The target was pyridoxamine 5'-phosphate oxidase from an unclassified member of the Acidobacteriota, possibly a single domain of the enzyme.

Target sequence: MIKQLSQEQSRELLRKCRIGRLGCIAGDEPYVVPVSYIFDGECAYMHSLPGHKIYAMRAHPRACLQVDEIEDDLRWKSVLAFGHYEEITNQDERARALAFLLSRFPQLTPVESFIVEDAGAPAPIVFRIRISRLTGICEGD

Starting nanobody, numbered sequentially rather than by an antibody scheme: QVQLVESGGGLVQPGRSLRLSCAASGYTYDILSAAWYRQAPGKQRELVASIFEGDVTIYADSVKGRFTISRDNGKNTVYLQMNSLKPEDTAVYYCNVGIDTYWGQGTQVTVSS

Computed backbone of the complex, before any changes:
């Protein structure tokens, strides 16, 4: 039987998960990619190189983060977090958001580590989805 | 609605200690990210200390070894222990919960002979 998760249960799943699916509007098409994120109760924080999802969200900032926990076809939870893209450009704020990401992901990818430490490389784009609405569903006990 | 209220500021002599507190009333989630900033007269606001999930911390170079940020999620409170205070630590200190999400109104710290 499929049930709705409470807001609290939905936030708990967002806090627990580390990888989600970020949906955005790319012109007239939906565009979905996997992302690593950390959730602080209000926002999901991410970082990225410039690319299609960044350009799409700069043009149209509505986004949706989906996370799930699937044990099998009869036992699963899924949460959708709807919100708006906010690019973080203040130097101290960016450093704090990157440190927050590192608190969950202490070994960044080689590219991210290279960019953070290489003064000549483009700085990563740090952003958050400011979440305005959560919906959650589950099946099983 | 969330309100942050700082307390513990004041006038102290160099070398003394102060402990700042920031109570986050109405905040219904664990404080996973918090910071203290300060702003001296005529200067830009600067990050002093941050704390993240897993008690990961960062500090400004000027305060390392002297200041300690901490939190107590049972009391929805963030702290800044300030030891070996110097005149250059004189500023208004601001609490931040989240990353730029919620801000306090600030508490004055004055260190002078």
């Amino acid at each position: 039987m499929i049930k709705q998760l409470s807001q609290e249960q939905s936030r708990e799943l967002l806090r627990k998960c580390r990888i989600g699916r970020l949906g955005c509007i790319a012109g007239d098409e939906p565009y979905v990619v996997p992302v690593s994120y950390i959730f602080d109760g209000e926002c999901a924080y991410m970082h990225s190189l410039p690319g299609h999802k960044i350009y799409a969200m700069r043009a149209h900032p509505r986004a949706c983060l989906q996370v799930d926990e699937i044990e099998d076809d009869l036992r699963w939870k899924s949460v959708l977090a709807f919100g708006h893209y906010e690019e973080i450009t203040n130097q101290d704020e960016r450093a704090r958001a990157l440190a927050f990401l590192l608190s969950r992901f202490p070994q960044l990818t080689p590219v991210e580590s290279f960019i953070v430490e290489d003064a000549g490389a483009p700085a990563p784009i740090v952003f958050r989805i400011r979440i305005s609405r959560l919906t959650g569903i589950c099946e099983g006990d | 609605q969330v309100q942050l209220v700082e307390s513990g500021g004041g006038l102290v002599q160099p070398g003394r200690s102060l402990r700042l507190s920031c109570a986050a009333s109405g905040y219904t989630y664990d404080i996973l990210s918090a910071a203290w900033y300060r702003q001296a007269p005529g200067k830009q606001r600067e990050l002093v200390a941050s704390i993240f999930e897993g008690d990961v911390t960062i500090y400004a170079d000027s305060v390392k070894g002297r200041f300690t940020i901490s939190r107590d999620n049972g009391k929805n409170t963030v702290y800044l222990q300030m030891n070996s205070l110097k005149p250059e630590d004189t500023a208004v200190y601001y609490c931040n919960v989240g990353i730029d999400t919620y801000w306090g109104q600030g508490t004055q710290v004055t260190v002078s002979s």

All structures and binding outcomes described here were predicted in silico, not measured.

The first round introduced I99Q and D100K into the binder's CDR3; predicted affinity fell sharply relative to the reference (the best design so far, initially the starting nanobody). Ile99 had rested against the target's Tyr45, Glu93, Arg96, Ala97 and Phe100, with a backbone hydrogen bond to Arg128, while Asp100 lay beside the like-charged Glu93. The variant could not be placed reliably. Polar glutamine may have suited this largely hydrophobic site poorly, but the two replacements could not be separated.

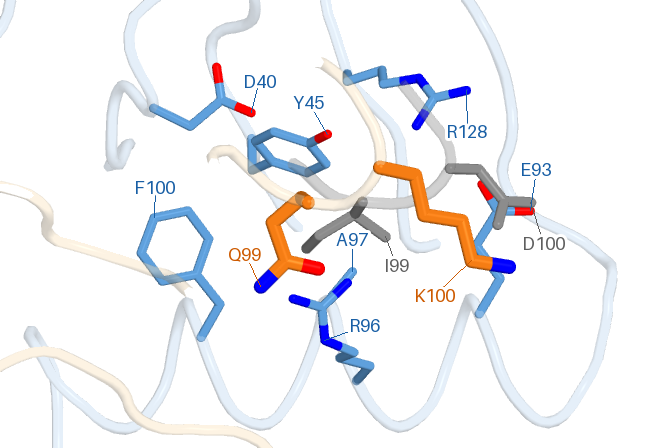
I99Q and D100K near target Tyr45, Glu93, Arg96 and Phe100, with old side chains in gray, new ones in orange and target residues in blue. Throughout, dashed lines are the polar contacts of just the one model drawn; a bond that most other predictions lack is treated as absent in the text.

The outcome of D30P, in CDR1, was no real change in predicted binding, and the reference stood. Asp30 had formed a salt bridge with Arg15 on a target helix, whereas proline made no consistent contact. The binder's Leu32 and Glu53 also lost touch with Arg15, suggesting that these interactions were dispensable.

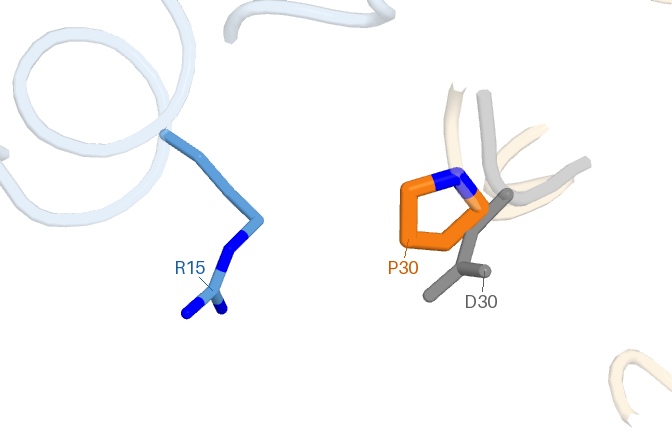
D30P beside target Arg15.

Y27D with Y29F, both in CDR1, appeared to impair modelled binding severely and was discarded. Tyr27 had hydrogen-bonded to the backbone of the target's Asp40, and Tyr29 had lain between helical Arg11 and Arg15 and the loop from Phe39 to Gly41. No dependable pose emerged. Phenylalanine preserved the ring, so the shorter, acidic Asp27, potentially repelled by target Asp40, was the likelier cause.

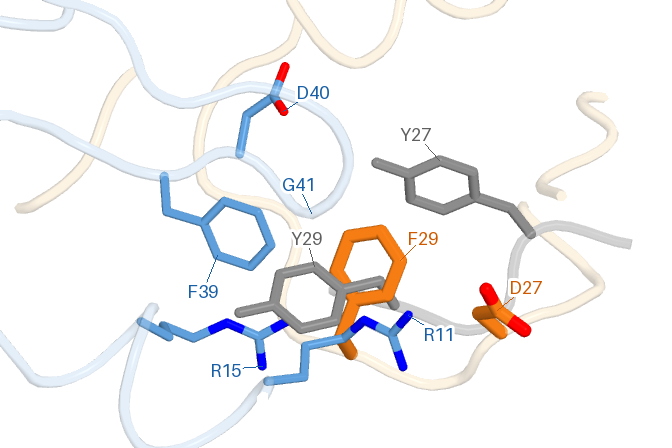
Y27D and Y29F with target Arg11, Arg15, Phe39, Asp40 and Gly41.

The next variant carried F52L in CDR2 and I99Y in CDR3; its predicted affinity was far below that of the reference, which was retained. The binder's Phe52 had covered Arg96, Ala99 and Phe100 on a second target helix, and Ile99 had sat between that helix and the strand bearing Tyr45. The variant's position was uncertain. Leucine may have covered too little of the helix, or tyrosine may have overfilled the isoleucine site.

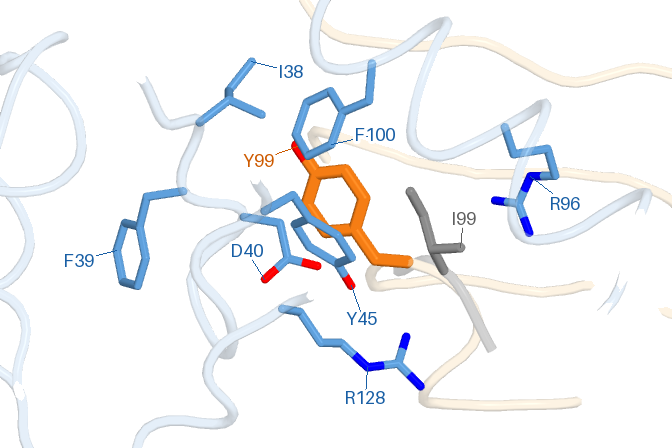
I99Y, laid onto the earlier design's pose, near target Tyr45, Arg96 and Phe100.

The outcome of Y29A with Y102W was a large predicted loss of binding, and neither was kept. Alanine removed the ring that had spanned the target's Arg11, Arg15 and adjacent loop. Tryptophan, in CDR3, removed the hydroxyl of a tyrosine that had hydrogen-bonded to target Glu42. Either loss was a plausible cause, and no reliable complex was available to distinguish them.

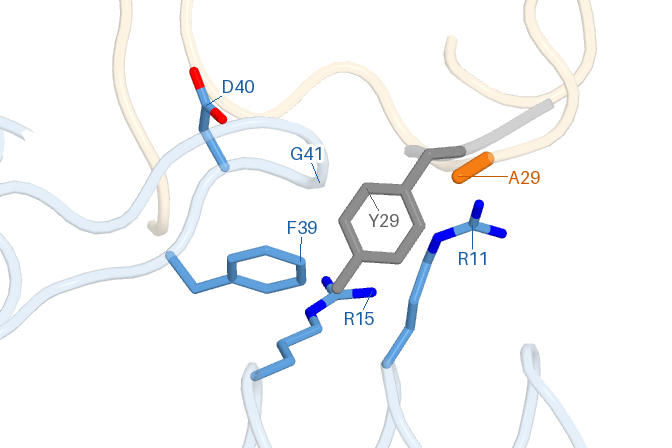
Y29A, laid onto the earlier design's pose, near target Arg11, Arg15 and Phe39.

D30Y, together with V56T in CDR2, appeared to have no real effect on predicted binding, leaving the reference unchanged. Tyr30 leaned against target Arg15 without the former salt bridge, and Thr56 touched target Ser103 as the similarly shaped valine had. Among other shifts, the binder's Tyr29 gained a hydrogen bond to Glu12 while its Tyr27 lost the one to Asp40. Again, position 30 did not seem to require a charge.

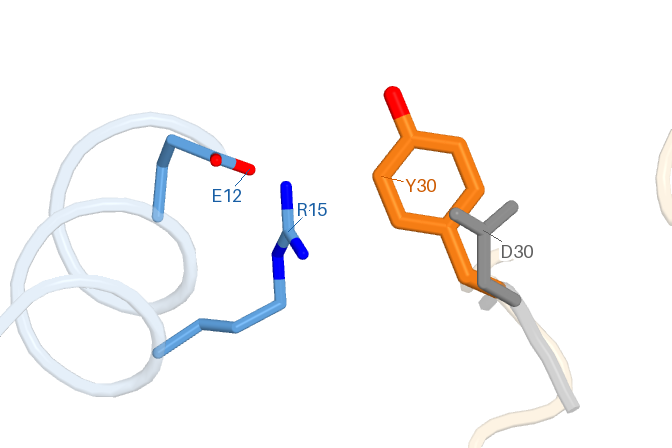
D30Y beside target Glu12 and Arg15.

A further variant combined N96S and Y102I in CDR3; computed affinity dropped steeply, and it was set aside. The binder's Asn96 had hydrogen-bonded to the target's Arg96, and its Tyr102 to Glu42. Serine has a shorter reach and isoleucine no polar group, so both bonds may have been lost, although the complex was too uncertain to show this.

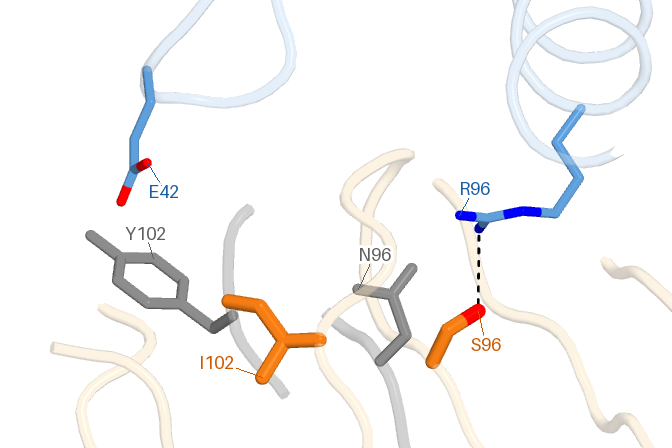
N96S and Y102I with target Glu42 and Arg96.

The outcome of Y29L with Y102M was a clear loss of predicted binding, so the reference remained. Leu29 contacted the target's Glu12, Arg15 and Phe39 but no longer reached Arg11, Asp40 or Gly41. Met102 still lay against target Glu42, without the hydrogen bond. New backbone hydrogen bonds from the binder's Glu53 and Ile99 evidently did not compensate. Aliphatic side chains seemed to replace at least one of these tyrosines incompletely.

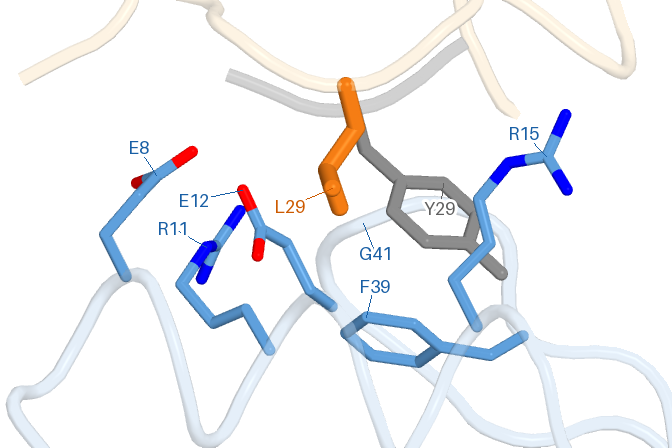
Y29L near target Glu12, Arg15 and Phe39, with the old binder laid onto the new pose.

L32D, in CDR1, appeared to weaken modelled binding and was not adopted. Leucine had contacted the target's Arg15, Asp40 and Phe100. Aspartate stayed against Phe100 and formed a salt bridge with Arg15, but the binder's Glu53 lost its own bridge to that arginine. One ion pair had thus been traded for another, probably at the cost of putting a charge against an aromatic ring and near the target's Asp40.

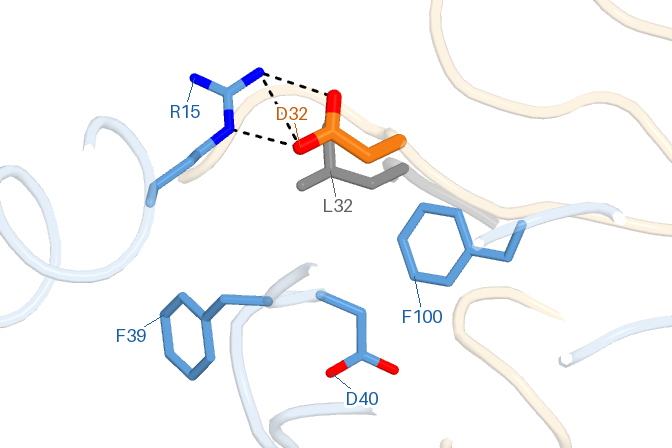
L32D among target Arg15, Phe39, Asp40 and Phe100.

The following round made the CDR3 replacement D100N; predicted affinity increased, and the variant became the reference. Aspartate had placed a negative charge close to the target's Glu93. Asparagine, almost identical in shape but neutral, kept that contact and added a hydrogen bond to target Arg96. Since this replacement was made alone, the gain belonged to it, and most likely reflected relieved repulsion together with the new bond.

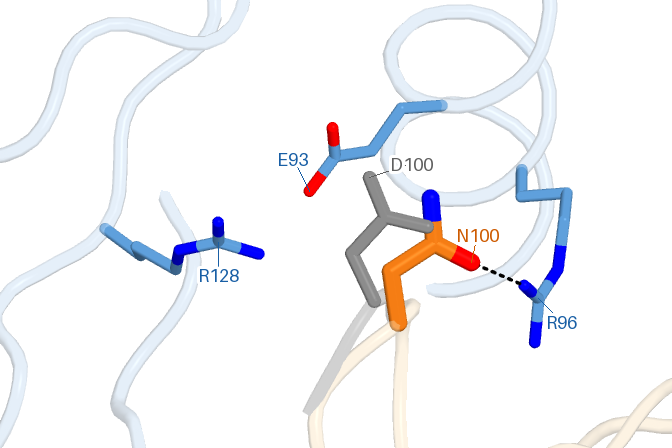
D100N with target Glu93, Arg96 and Arg128.

The outcome of D30N with T101P was a large loss of computed binding, and both were dropped. Asp30 had paired with target Arg15, and Thr101, in CDR3, had rested against target Glu42. The variant had no trustworthy pose. Position 30 had already tolerated losing its charge, so suspicion fell on proline, which removes a backbone amide hydrogen and could have distorted CDR3.

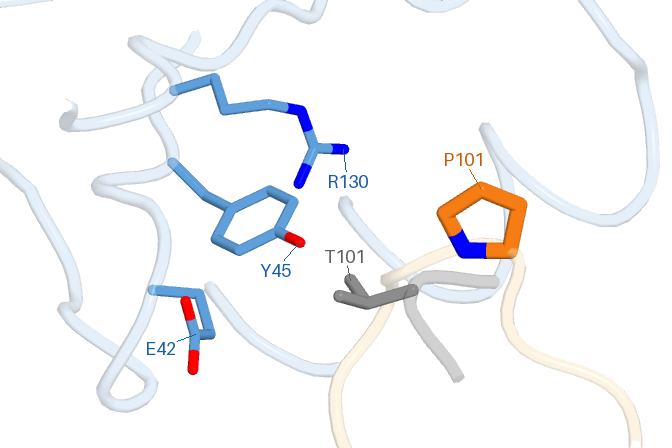
T101P, laid onto the earlier design's pose, near target Glu42, Tyr45 and Arg130.

S33A in CDR1 with G98N in CDR3 appeared to improve predicted binding, and both entered the reference. Ala33 met target Phe100 as serine had, but with a nonpolar side chain. Gly98 had offered only a backbone hydrogen bond to target Arg96; Asn98 instead lay against the target loop at Asp40 and hydrogen-bonded to Glu42. The binder's Tyr37 and Ser50 each lost an interaction with Arg96. A neutral amide plausibly suited the acidic loop, although neither replacement could be credited alone.

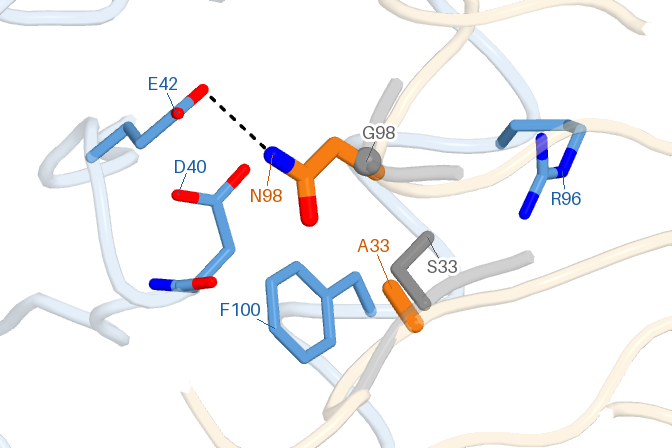
G98N and S33A with target Asp40, Glu42, Arg96 and Phe100.

The next variant paired Y29F with F52Y; predicted affinity rose, making it the new reference. Phe29 gave up tyrosine's hydrogen bond to target Glu12, but kept its contacts with Arg11, Arg15, Phe39 and Gly41 and added Asp40. Tyr52 still covered target Ala99 and Phe100, and hydrogen-bonded to Arg96 as the binder's Ser50 ceased to. The individual contributions were unresolved, but the tolerance of Phe29 strengthened the inference that Y27D had caused the earlier loss.

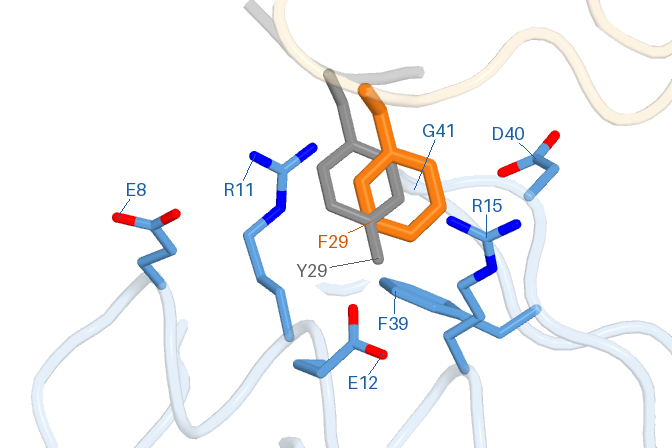
Y29F among target Arg11, Glu12, Arg15, Phe39, Asp40 and Gly41.

The outcome of A33D with Y52F was a large predicted loss of binding, and the reference was kept. Asp33 formed a salt bridge with target Arg96, but brought its charge close to Asp40 and against Phe100, where alanine had been. Phe52 still lay along the target helix without the hydrogen bond to Arg96, and the binder's Tyr37 lost its hold on target Asp92. As earlier references had carried Phe52, the poorly placed carboxylate seemed the greater liability.

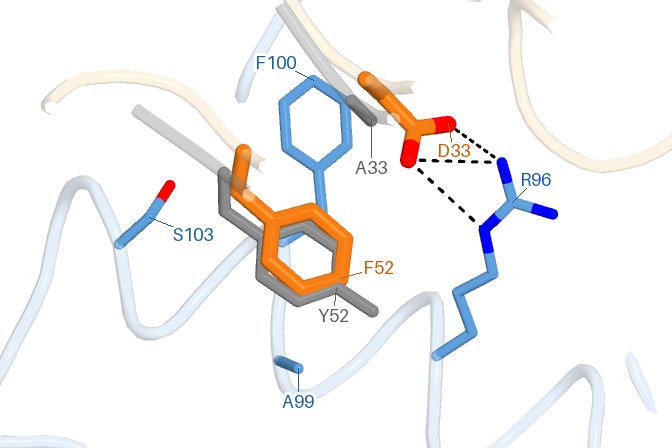
Y52F and A33D with target Arg96, Ala99, Phe100 and Ser103.

D30L appeared to leave modelled binding essentially unchanged and was not carried forward. Leucine only grazed the target's Arg15 and Asp40, giving up the salt bridge, while the binder's Leu32 regained contact with Arg15 and its Asn98 lost the bond to Glu42. As with proline and tyrosine, the result suggested a peripheral position whose ion pair was worth little.

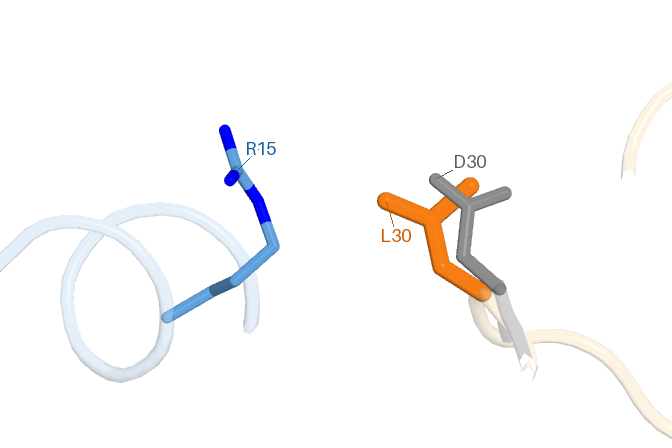
D30L beside target Arg15.

Another variant carried I99V alone; predicted affinity matched that of the reference, which stayed in place. Valine, one carbon smaller, retained contact with the target's Tyr45, Arg96 and Ala97 but no longer reached Phe100. The binder's Tyr37 and the backbone of its Asn98 gained hydrogen bonds to Arg96, while the Asn98 bond to Glu42 disappeared. The site seemed to accept either branched hydrophobic side chain.

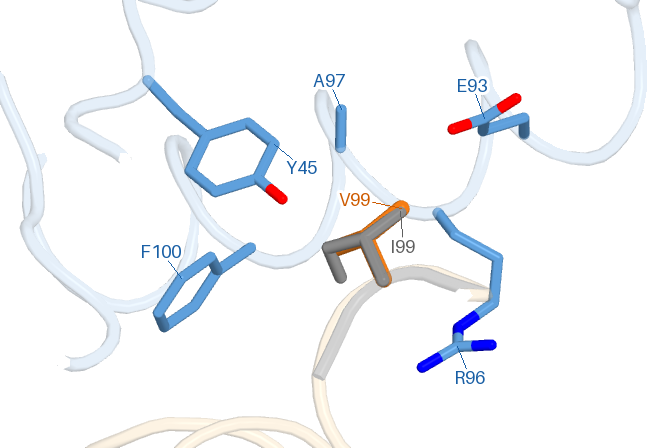
I99V among target Tyr45, Glu93, Arg96, Ala97 and Phe100.

The outcome of A35W, in CDR1, with N98Y was a steep fall in predicted binding, and the pair was rejected. Trp35 pressed against target Arg96, which alanine had scarcely reached. Tyr98 contacted target Asp40 and Glu42, exchanging the hydrogen bond to Glu42 for a backbone bond to Arg96. Meanwhile, the binder's Phe29 lost Asp40 and its Asp30 lost Arg15. The added bulk may have displaced CDR1, though the contacts did not fully explain so large a loss.

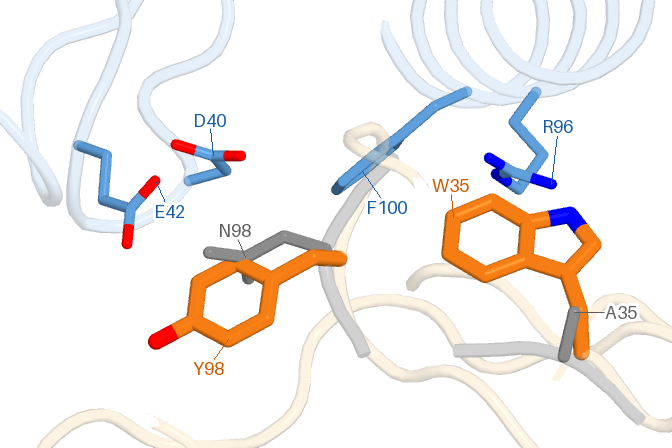
N98Y and A35W with target Asp40, Glu42, Arg96 and Phe100.

L32Y with V56N appeared to reduce computed binding, and neither was retained. Tyr32 reached the target's Arg15 and Asp40 as well as Phe100, the only residue leucine had touched in the reference. Asn56 preserved valine's contact with target Ser103, and the binder's Asp30 no longer lay closely against Arg15. These changes offered no clear explanation for the decline.

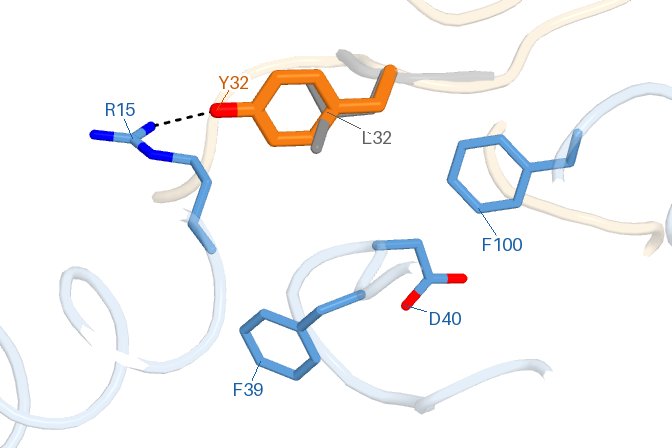
L32Y among target Arg15, Phe39, Asp40 and Phe100.

The best design overall combined Y29F, S33A, F52Y, G98N and D100N. Its interface was modelled with confidence, and it was predicted to bind far better than the starting nanobody.

Final sequence: QVQLVESGGGLVQPGRSLRLSCAASGYTFDILAAAWYRQAPGKQRELVASIYEGDVTIYADSVKGRFTISRDNGKNTVYLQMNSLKPEDTAVYYCNVNINTYWGQGTQVTVSS

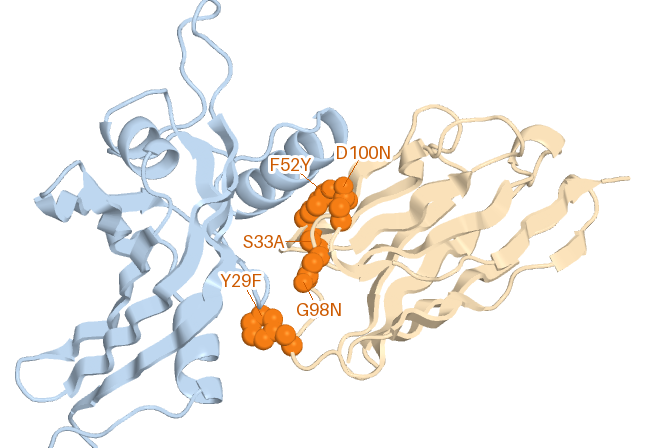
The whole final complex, with the target in pale blue, the binder in pale orange and side chains that differ from the start as orange spheres.

Taken together, the predictions favored neutral hydrogen-bonding side chains around the target's Arg96 and nearby acidic residues. The binder's Tyr52, Asn96 and Asn100 all bonded to Arg96, and Asn100, the only improvement made in isolation, also removed a like charge beside Glu93. Binder Tyr27, Asn98 and Tyr102 engaged the target's Asp40 and Glu42, while framework Tyr37 bonded to Asp92. Nonpolar contact was best supplied by an aromatic ring at binder position 29, between the target's Arg11, Arg15 and Phe39; by isoleucine or valine at 99, against Tyr45 and Ala97; and by Leu32, Ala33 and the ring of Tyr52 around target Phe100. Position 30 was permissive.

The predictions disfavored acidic side chains near the target's own carboxylates, even when they formed a salt bridge, as at binder positions 32 and 33. On the weaker evidence of paired replacements, they also argued against aspartate at 27, large aromatics at 32, 35, 98 or 99, glutamine at 99, proline at 101, and giving up the ring at 29, Asn96 or Tyr102.